Designing a nanobody against a Bacillales ferredoxin-type domain

The starting design is a nanobody that lies across the β-strands of its target, a 2Fe-2S ferredoxin-type domain-containing protein from Bacillales. Residues are numbered sequentially along each chain, without an antibody numbering scheme.

Target: MGKFNIHVQPDNRTIESKEGNSILDIASQNGVKIKVGCKGGGCGICKIQVLEGEVERGITSRSVLSLEEIEQGYALSCKAEPKSDVVITYNRK

Starting nanobody: QVQLQESGGGLVQPGGSLRLSCAASGSVTDVSLMGWYRQAPGKQREPVAISNRGGKVRYAEPVKGRFTISRDNAQNKVYLQMNSLKPEDTAVYYCWLFQRSLFESSWGQGTQVTVSS

Modelled complex:
Amino acid sequence: MGKFNIHVQPDNRTIESKEGNSILDIASQNGVKIKVGCKGGGCGICKIQVLEGEVERGITSRSVLSLEEIEQGYALSCKAEPKSDVVITYNRK
Amino acid sequence: QVQLQESGGGLVQPGGSLRLSCAASGSVTDVSLMGWYRQAPGKQREPVAISNRGGKVRYAEPVKGRFTISRDNAQNKVYLQMNSLKPEDTAVYYCWLFQRSLFESSWGQGTQVTVSS
């Protein structure tokens, strides 16, 4: 069962994950506009912060996400998939 | 329903300090995250400082070392000590919390912080 809830701030929205979809894909399908760059994880434009819960991050360059950023909960929404219910926040540009 | 009441905002000179307080009342159960967001004129609301139930805190990069969040879990209060204030800290500061059992968040009405000479 790959369904988890994603609470998104500052949008104050809760959306449901789909197995095989990144957080970015799910957000986009639900009208949450996380900014998109290269979709391959190389540019860092889709960065979010996971405040609660767990994600699978995929392979990400350390030039895009440092180990300190990962420890602080940062992930690339274009690569990340929830492993539990999650709370995320992001800056809209 | 949860109500959040902020206090402590105001006008302060650069280099000054303010302490924001927020009290949660109403059906305040299972609060896993509490913290502060801010919104400057013409900008999007952004996170400032967020504390989880276990005491882990996260700060936005521009405020690290200058702002300190603290949390009273028993009374469902959260505080933001703001030192070395700069004009770019001018914003409405919103108290925020997330209730895990309800999977919902709540916002306060905001308190204005103005840093100007």

The nanobody's L33, I50 and W96 gather around target L51, while F98 and F103 rest against target H7. Its S32, R58, R100 and S105 add polar contacts. Every structure here is predicted, and every outcome comes from comparing modelled interfaces, with nothing measured. Each step is judged against the parent, the best design up to that point.

Step 1 makes L33I/F98V/S105N, and predicted affinity falls sharply. In the parent, L33 touches target L51 and V87, F98 covers target H7 and V87, and S105 hydrogen-bonds to target H7, Q9 and N12. The variant has no reliable placement, so its contacts cannot show which change matters.

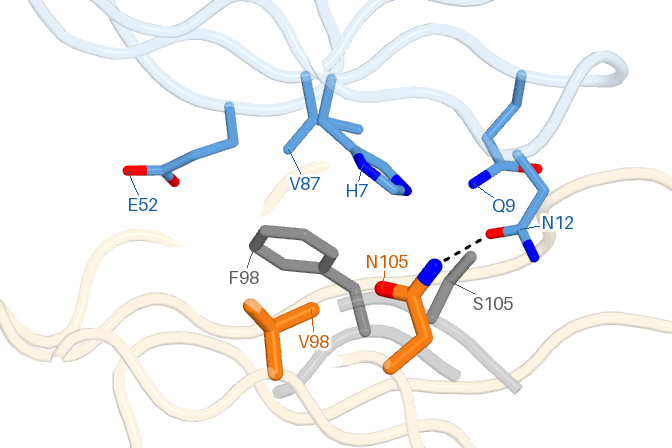
S105N and F98V near target H7, Q9, N12 and V87, with old side chains gray, new ones orange and target residues blue. Dashes in these pictures mark polar contacts in a single prediction; the text goes by what most predictions agree on, which may be fewer bonds.

With L33M/R58Q/F103L, step 2 brings a large fall in predicted affinity and an uncertain binding mode. The parent's R58 hydrogen-bonds to the backbone of target V50, L51 and Q72. Shorter, uncharged glutamine may be unable to do the same, though either accompanying substitution could contribute.

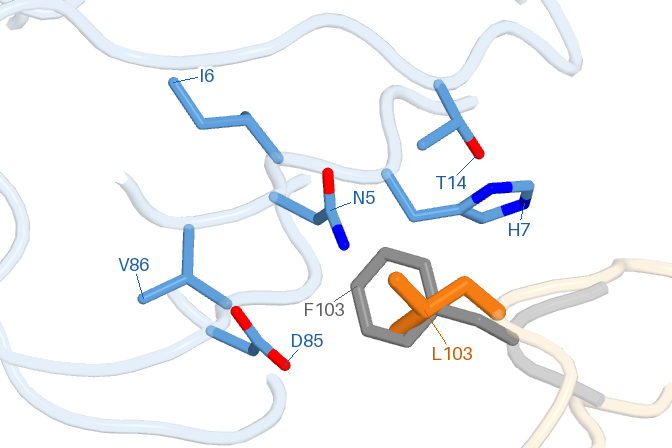
F103L, overlaid on the parent's pose, near target N5, H7, T14 and D85.

Step 3 tries I50Y alone, and predicted affinity rises. Isoleucine at this CDR2 position touches only target L51, whereas tyrosine also reaches target T89. Binder W107 gains contact with target P10, and R58 gives up its bond to the target L51 backbone. The broad ring probably covers the strand surface better. This variant becomes the parent.

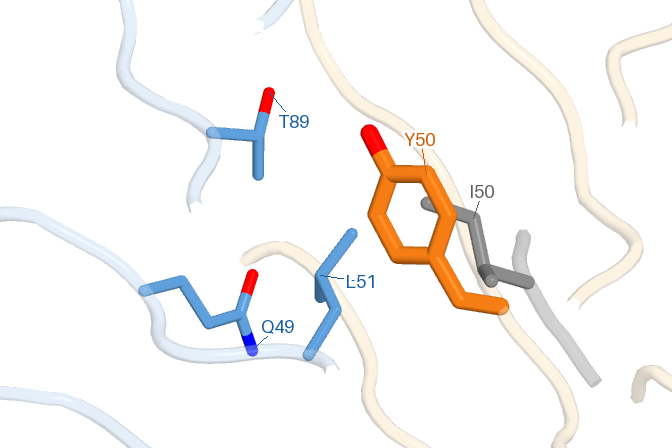
I50Y beside target Q49, L51 and T89.

In step 4, S32T/Y50F/F103L, predicted affinity rises. T32 keeps the hydrogen bond to target E52, and F50 still spans target L51 and T89, suggesting that the tyrosine hydroxyl is dispensable. L103 retains target H7 but gives up N5, T14 and D85, and binder S105 leaves H7. Binder R58 gains packing against target Q49. These mixed changes do not clearly explain the gain, and all three substitutions carry forward.

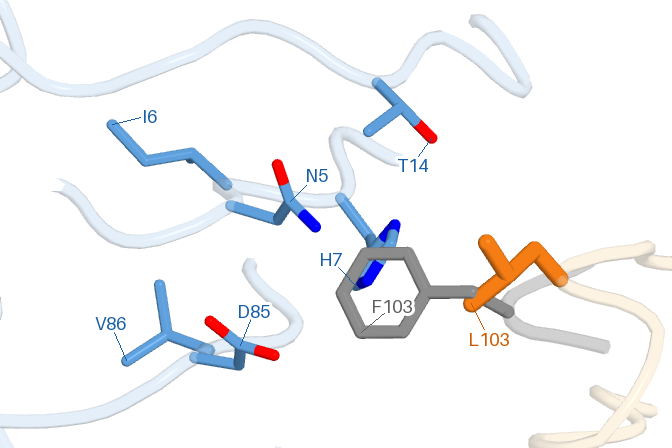
F103L beside target N5, H7, T14 and D85.

Step 5 introduces F50L/Y59L/L103F, and predicted affinity falls steeply. L50 no longer reaches target T89, and framework P47 loses target T89 and Y90. The backbone bonds from binder position 59 to target Q49, Q72 and Y74 also vanish. F103 recovers its wider contacts, apparently without making up for these losses.

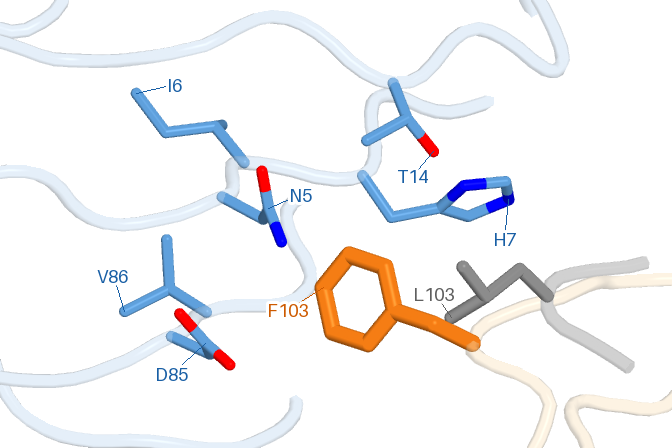
L103F beside target N5, H7, T14 and D85.

For T32V/R100K/L103F in step 6, predicted affinity holds about level, and the parent stays. Valine cannot hydrogen-bond to target E52, and K100 does not keep arginine's salt bridge to it. F103 again spreads across target N5, H7, T14 and D85. Either gains offset losses or none of these contacts matters much.

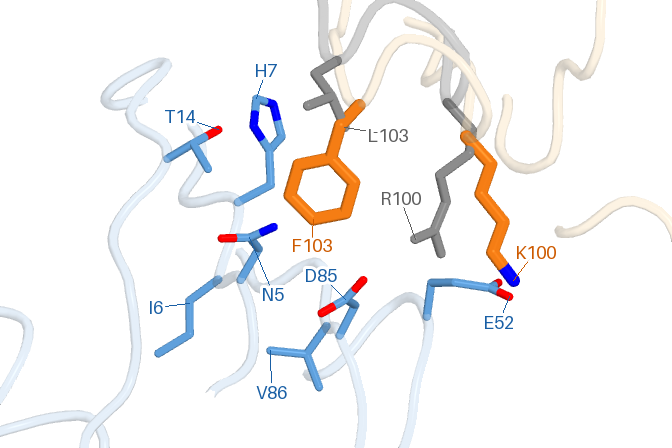
L103F and R100K near target H7, T14, E52 and D85.

Step 7, F98V/R100A/S105R, gives a large fall in predicted affinity, with no dependable model of the complex. The preceding step tolerates losing the salt bridge at position 100. Suspicion therefore rests more on shrinking the F98 ring, or on placing bulky arginine where S105 bonds to target Q9 and N12.

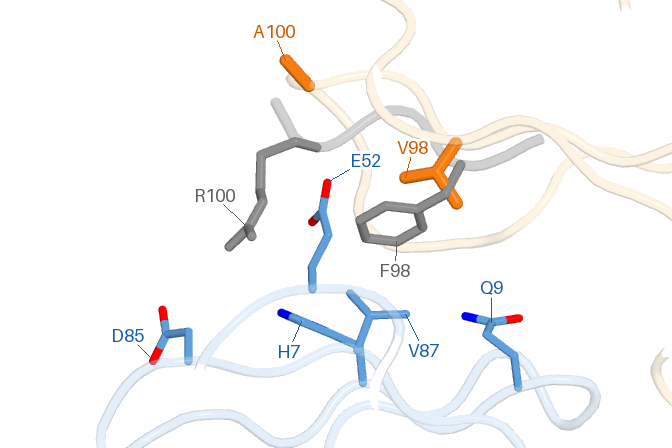
R100A and F98V, overlaid on the parent's pose, near target H7, E52, D85 and V87.

Step 8 tests L33V/F98E/R100E, and predicted affinity falls far below the parent's. The binding mode is unresolved. Glutamate at 98 would put a charge where a ring covers target H7 and V87, and glutamate at 100 could repel target E52, but their effects cannot be separated.

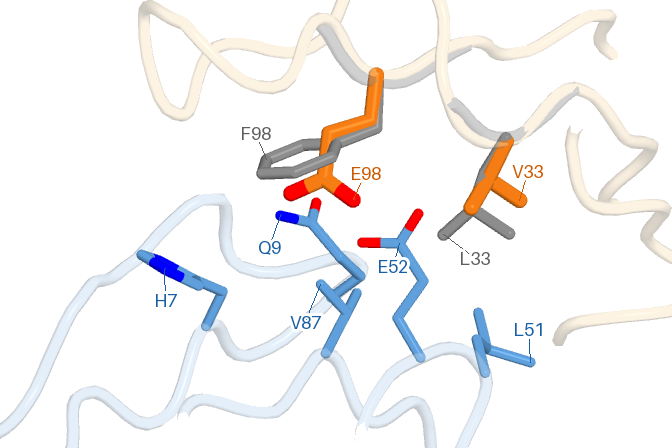
F98E and L33V, overlaid on the parent's pose, near target H7, L51, E52 and V87.

With L33F/Y59R/S105P in step 9, predicted affinity falls heavily and the nanobody finds no convincing position. Phenylalanine might crowd the space beside target L51 and V87, and arginine might disturb the backbone contacts at 59. Proline lacks both the hydroxyl and the backbone NH that serine offers near target Q9 and N12.

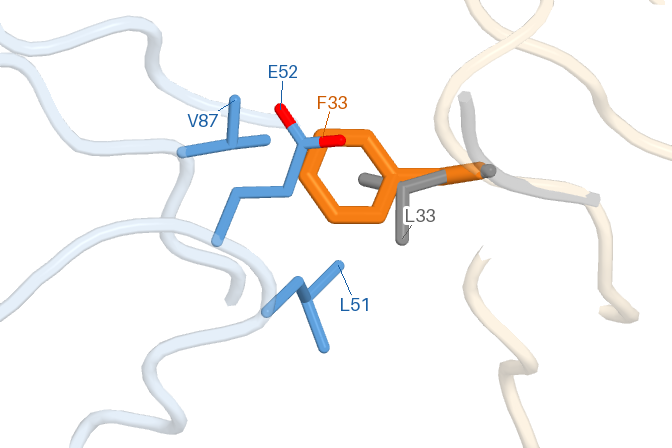
L33F, overlaid on the parent's pose, near target L51, E52 and V87.

Step 10 combines F50I/V57A/L103F, and predicted affinity falls sharply. I50 keeps target L51 but loses T89, while binder position 57 only grazes target Q72 with either side chain. F103 regains its wider contacts, as it does harmlessly in step 6. Read alongside steps 3 and 5, this points to the missing ring at 50 as the likeliest cause.

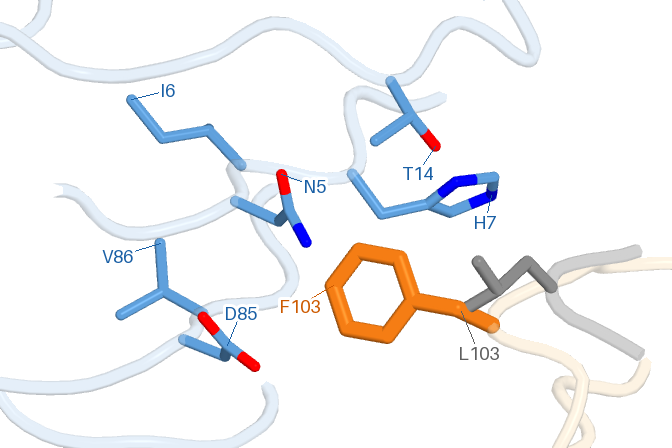
L103F beside target N5, H7, T14 and D85.

Step 11 makes T29S/L33I/E104T, and predicted affinity rises. Binder position 29 has no stable contact before or after, and I33 meets the same target L51, E52 and V87 as leucine. In CDR3, E104 only brushes target N12, whereas T104 hydrogen-bonds to it. That bond is a plausible source of the gain, although it is not tested alone. All three substitutions join the parent.

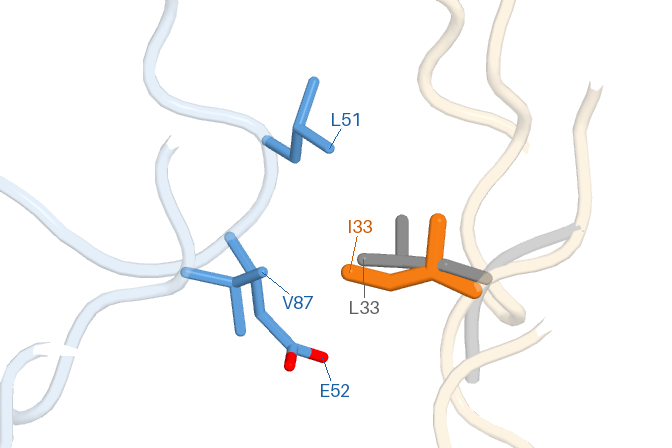
L33I beside target L51, E52 and V87.

In step 12, I33V/N52D/F98Q, the fall in predicted affinity is large, and no trustworthy arrangement emerges. Binder N52 has little contact to lose, merely skimming target L51, though aspartate adds a charge there. Valine trims the side chain at 33, and polar glutamine is probably a poor replacement for the ring over target H7 and V87.

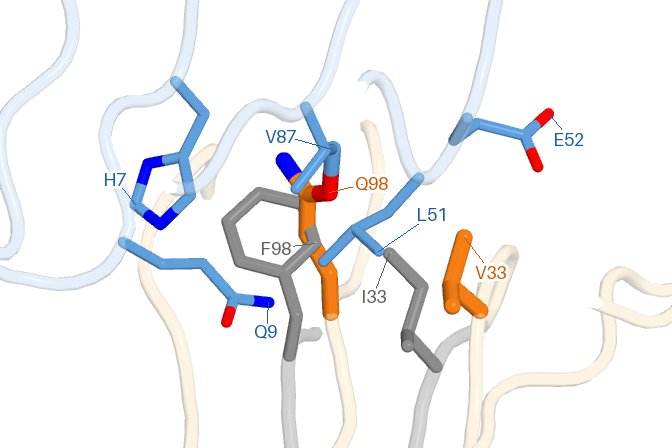
I33V and F98Q near target H7, L51, E52 and V87.

Step 13 applies R58I/R100Q/S105K, and predicted affinity falls a long way, leaving the docking uncertain. R100 now hardly engages the target, so the other changes are more suspect. Isoleucine cannot supply R58's side-chain bonds to the backbone of target V50, E71 and Q72, and lysine may be too long for serine's place.

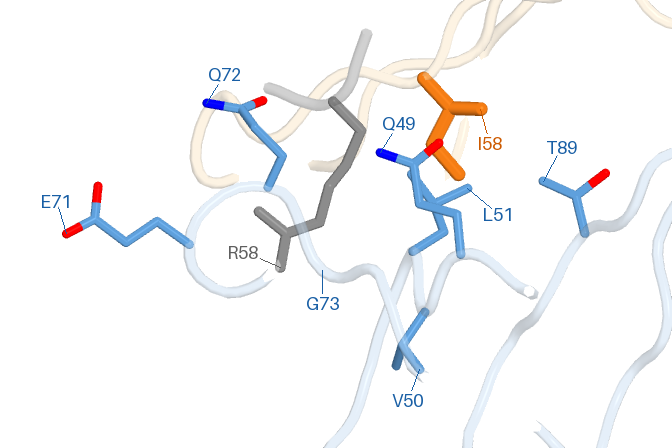
R58I near target Q49, V50, L51, E71 and Q72.

For I33V/F98D/S105N in step 14, predicted affinity falls steeply. With no credible complex to inspect, explanations remain tentative. Short, charged aspartate seems ill suited to covering target V87, and asparagine may not match serine's bonding geometry at target Q9 and N12.

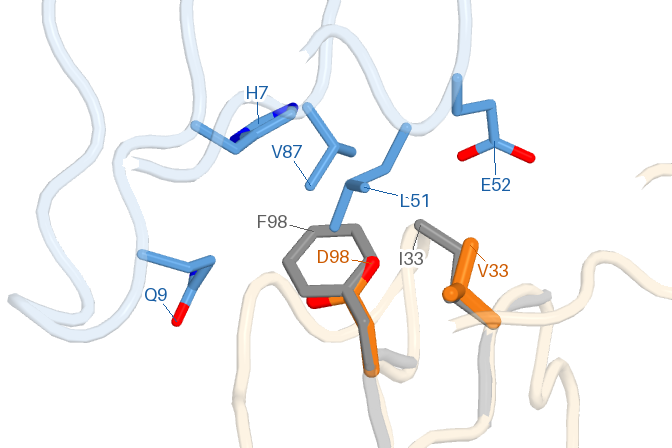
I33V and F98D, overlaid on the parent's pose, near target H7, L51, E52 and V87.

Step 15 tries I33V/Y59M/R100E, and predicted affinity is essentially unchanged, so the parent is kept. V33 still touches target L51 and V87. M59 preserves the backbone bonds to target Q49 and Q72, though not Y74. E100 hydrogen-bonds to target H7 but sits near the like-charged target D85. Because V33 and E100 are tolerated here, F98E becomes the main suspect in step 8.

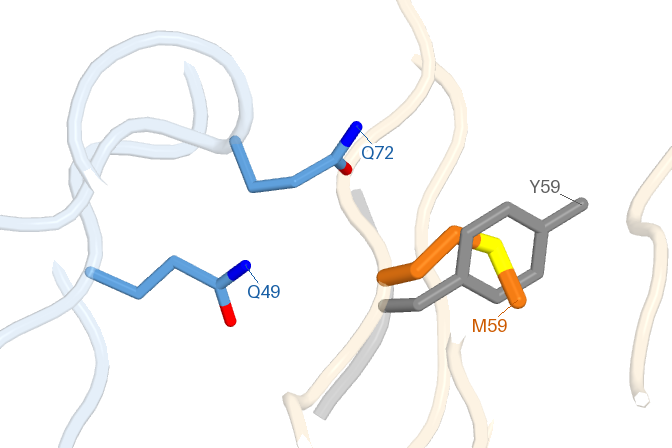
Y59M beside target Q49 and Q72.

In step 16, R58Y alone, predicted affinity falls. Tyrosine still lies against target L51, Q72 and G73, but loses Q49 and the bonds to the backbone of target V50, E71 and Q72. Binder V57 gains a backbone bond to target Q72, while binder I33, Y37 and L103 lose some packing. Arginine's guanidinium group can donate to several carbonyls at once, which a ring apparently cannot replace.

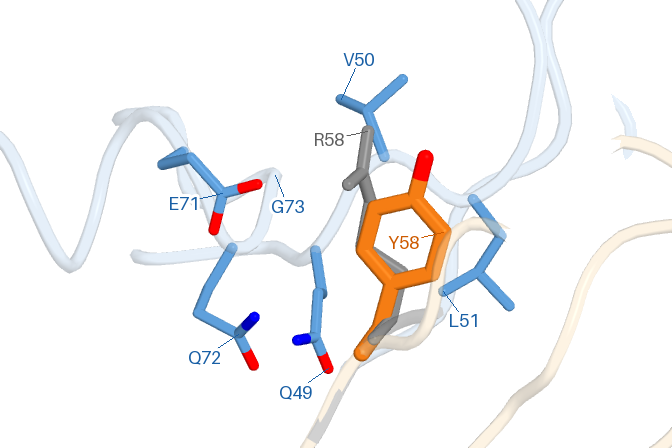
R58Y beside target Q49, V50, L51, E71, Q72 and G73.

The best design is the one from step 11, which differs from the start by T29S/S32T/L33I/I50F/F103L/E104T. Its predicted affinity is far higher, and its interface is modelled with confidence.

Final nanobody: QVQLQESGGGLVQPGGSLRLSCAASGSVSDVTIMGWYRQAPGKQREPVAFSNRGGKVRYAEPVKGRFTISRDNAQNKVYLQMNSLKPEDTAVYYCWLFQRSLLTSSWGQGTQVTVSS

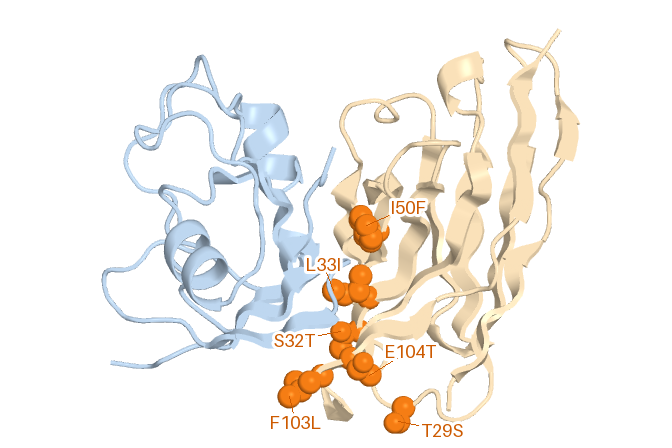
The final complex, with the target pale blue, the nanobody pale orange and side chains that differ from the start as orange spheres.

For this target, the predictions favor hydrophobic cover over the strands, edged by hydrogen bonds. The clearest preferences, each supported by a single substitution, are an aromatic ring at binder position 50, spanning target L51 and T89, and arginine at 58, reaching the target backbone at V50, E71 and Q72. Leucine, isoleucine or valine suits binder position 33, beside target L51 and V87.

The predictions also favor keeping F98 over target H7 and V87, and small hydroxyl side chains at 104 and 105, facing target N12 and Q9. Every replacement of F98 or S105 fares badly, though always alongside other substitutions. Binder positions 32, 100 and 103 look more forgiving, as does 59 when its backbone bonds largely survive. The changes to avoid are an aliphatic residue at 50, loss of arginine at 58, a small or polar residue at 98, and anything bulkier than serine at 105.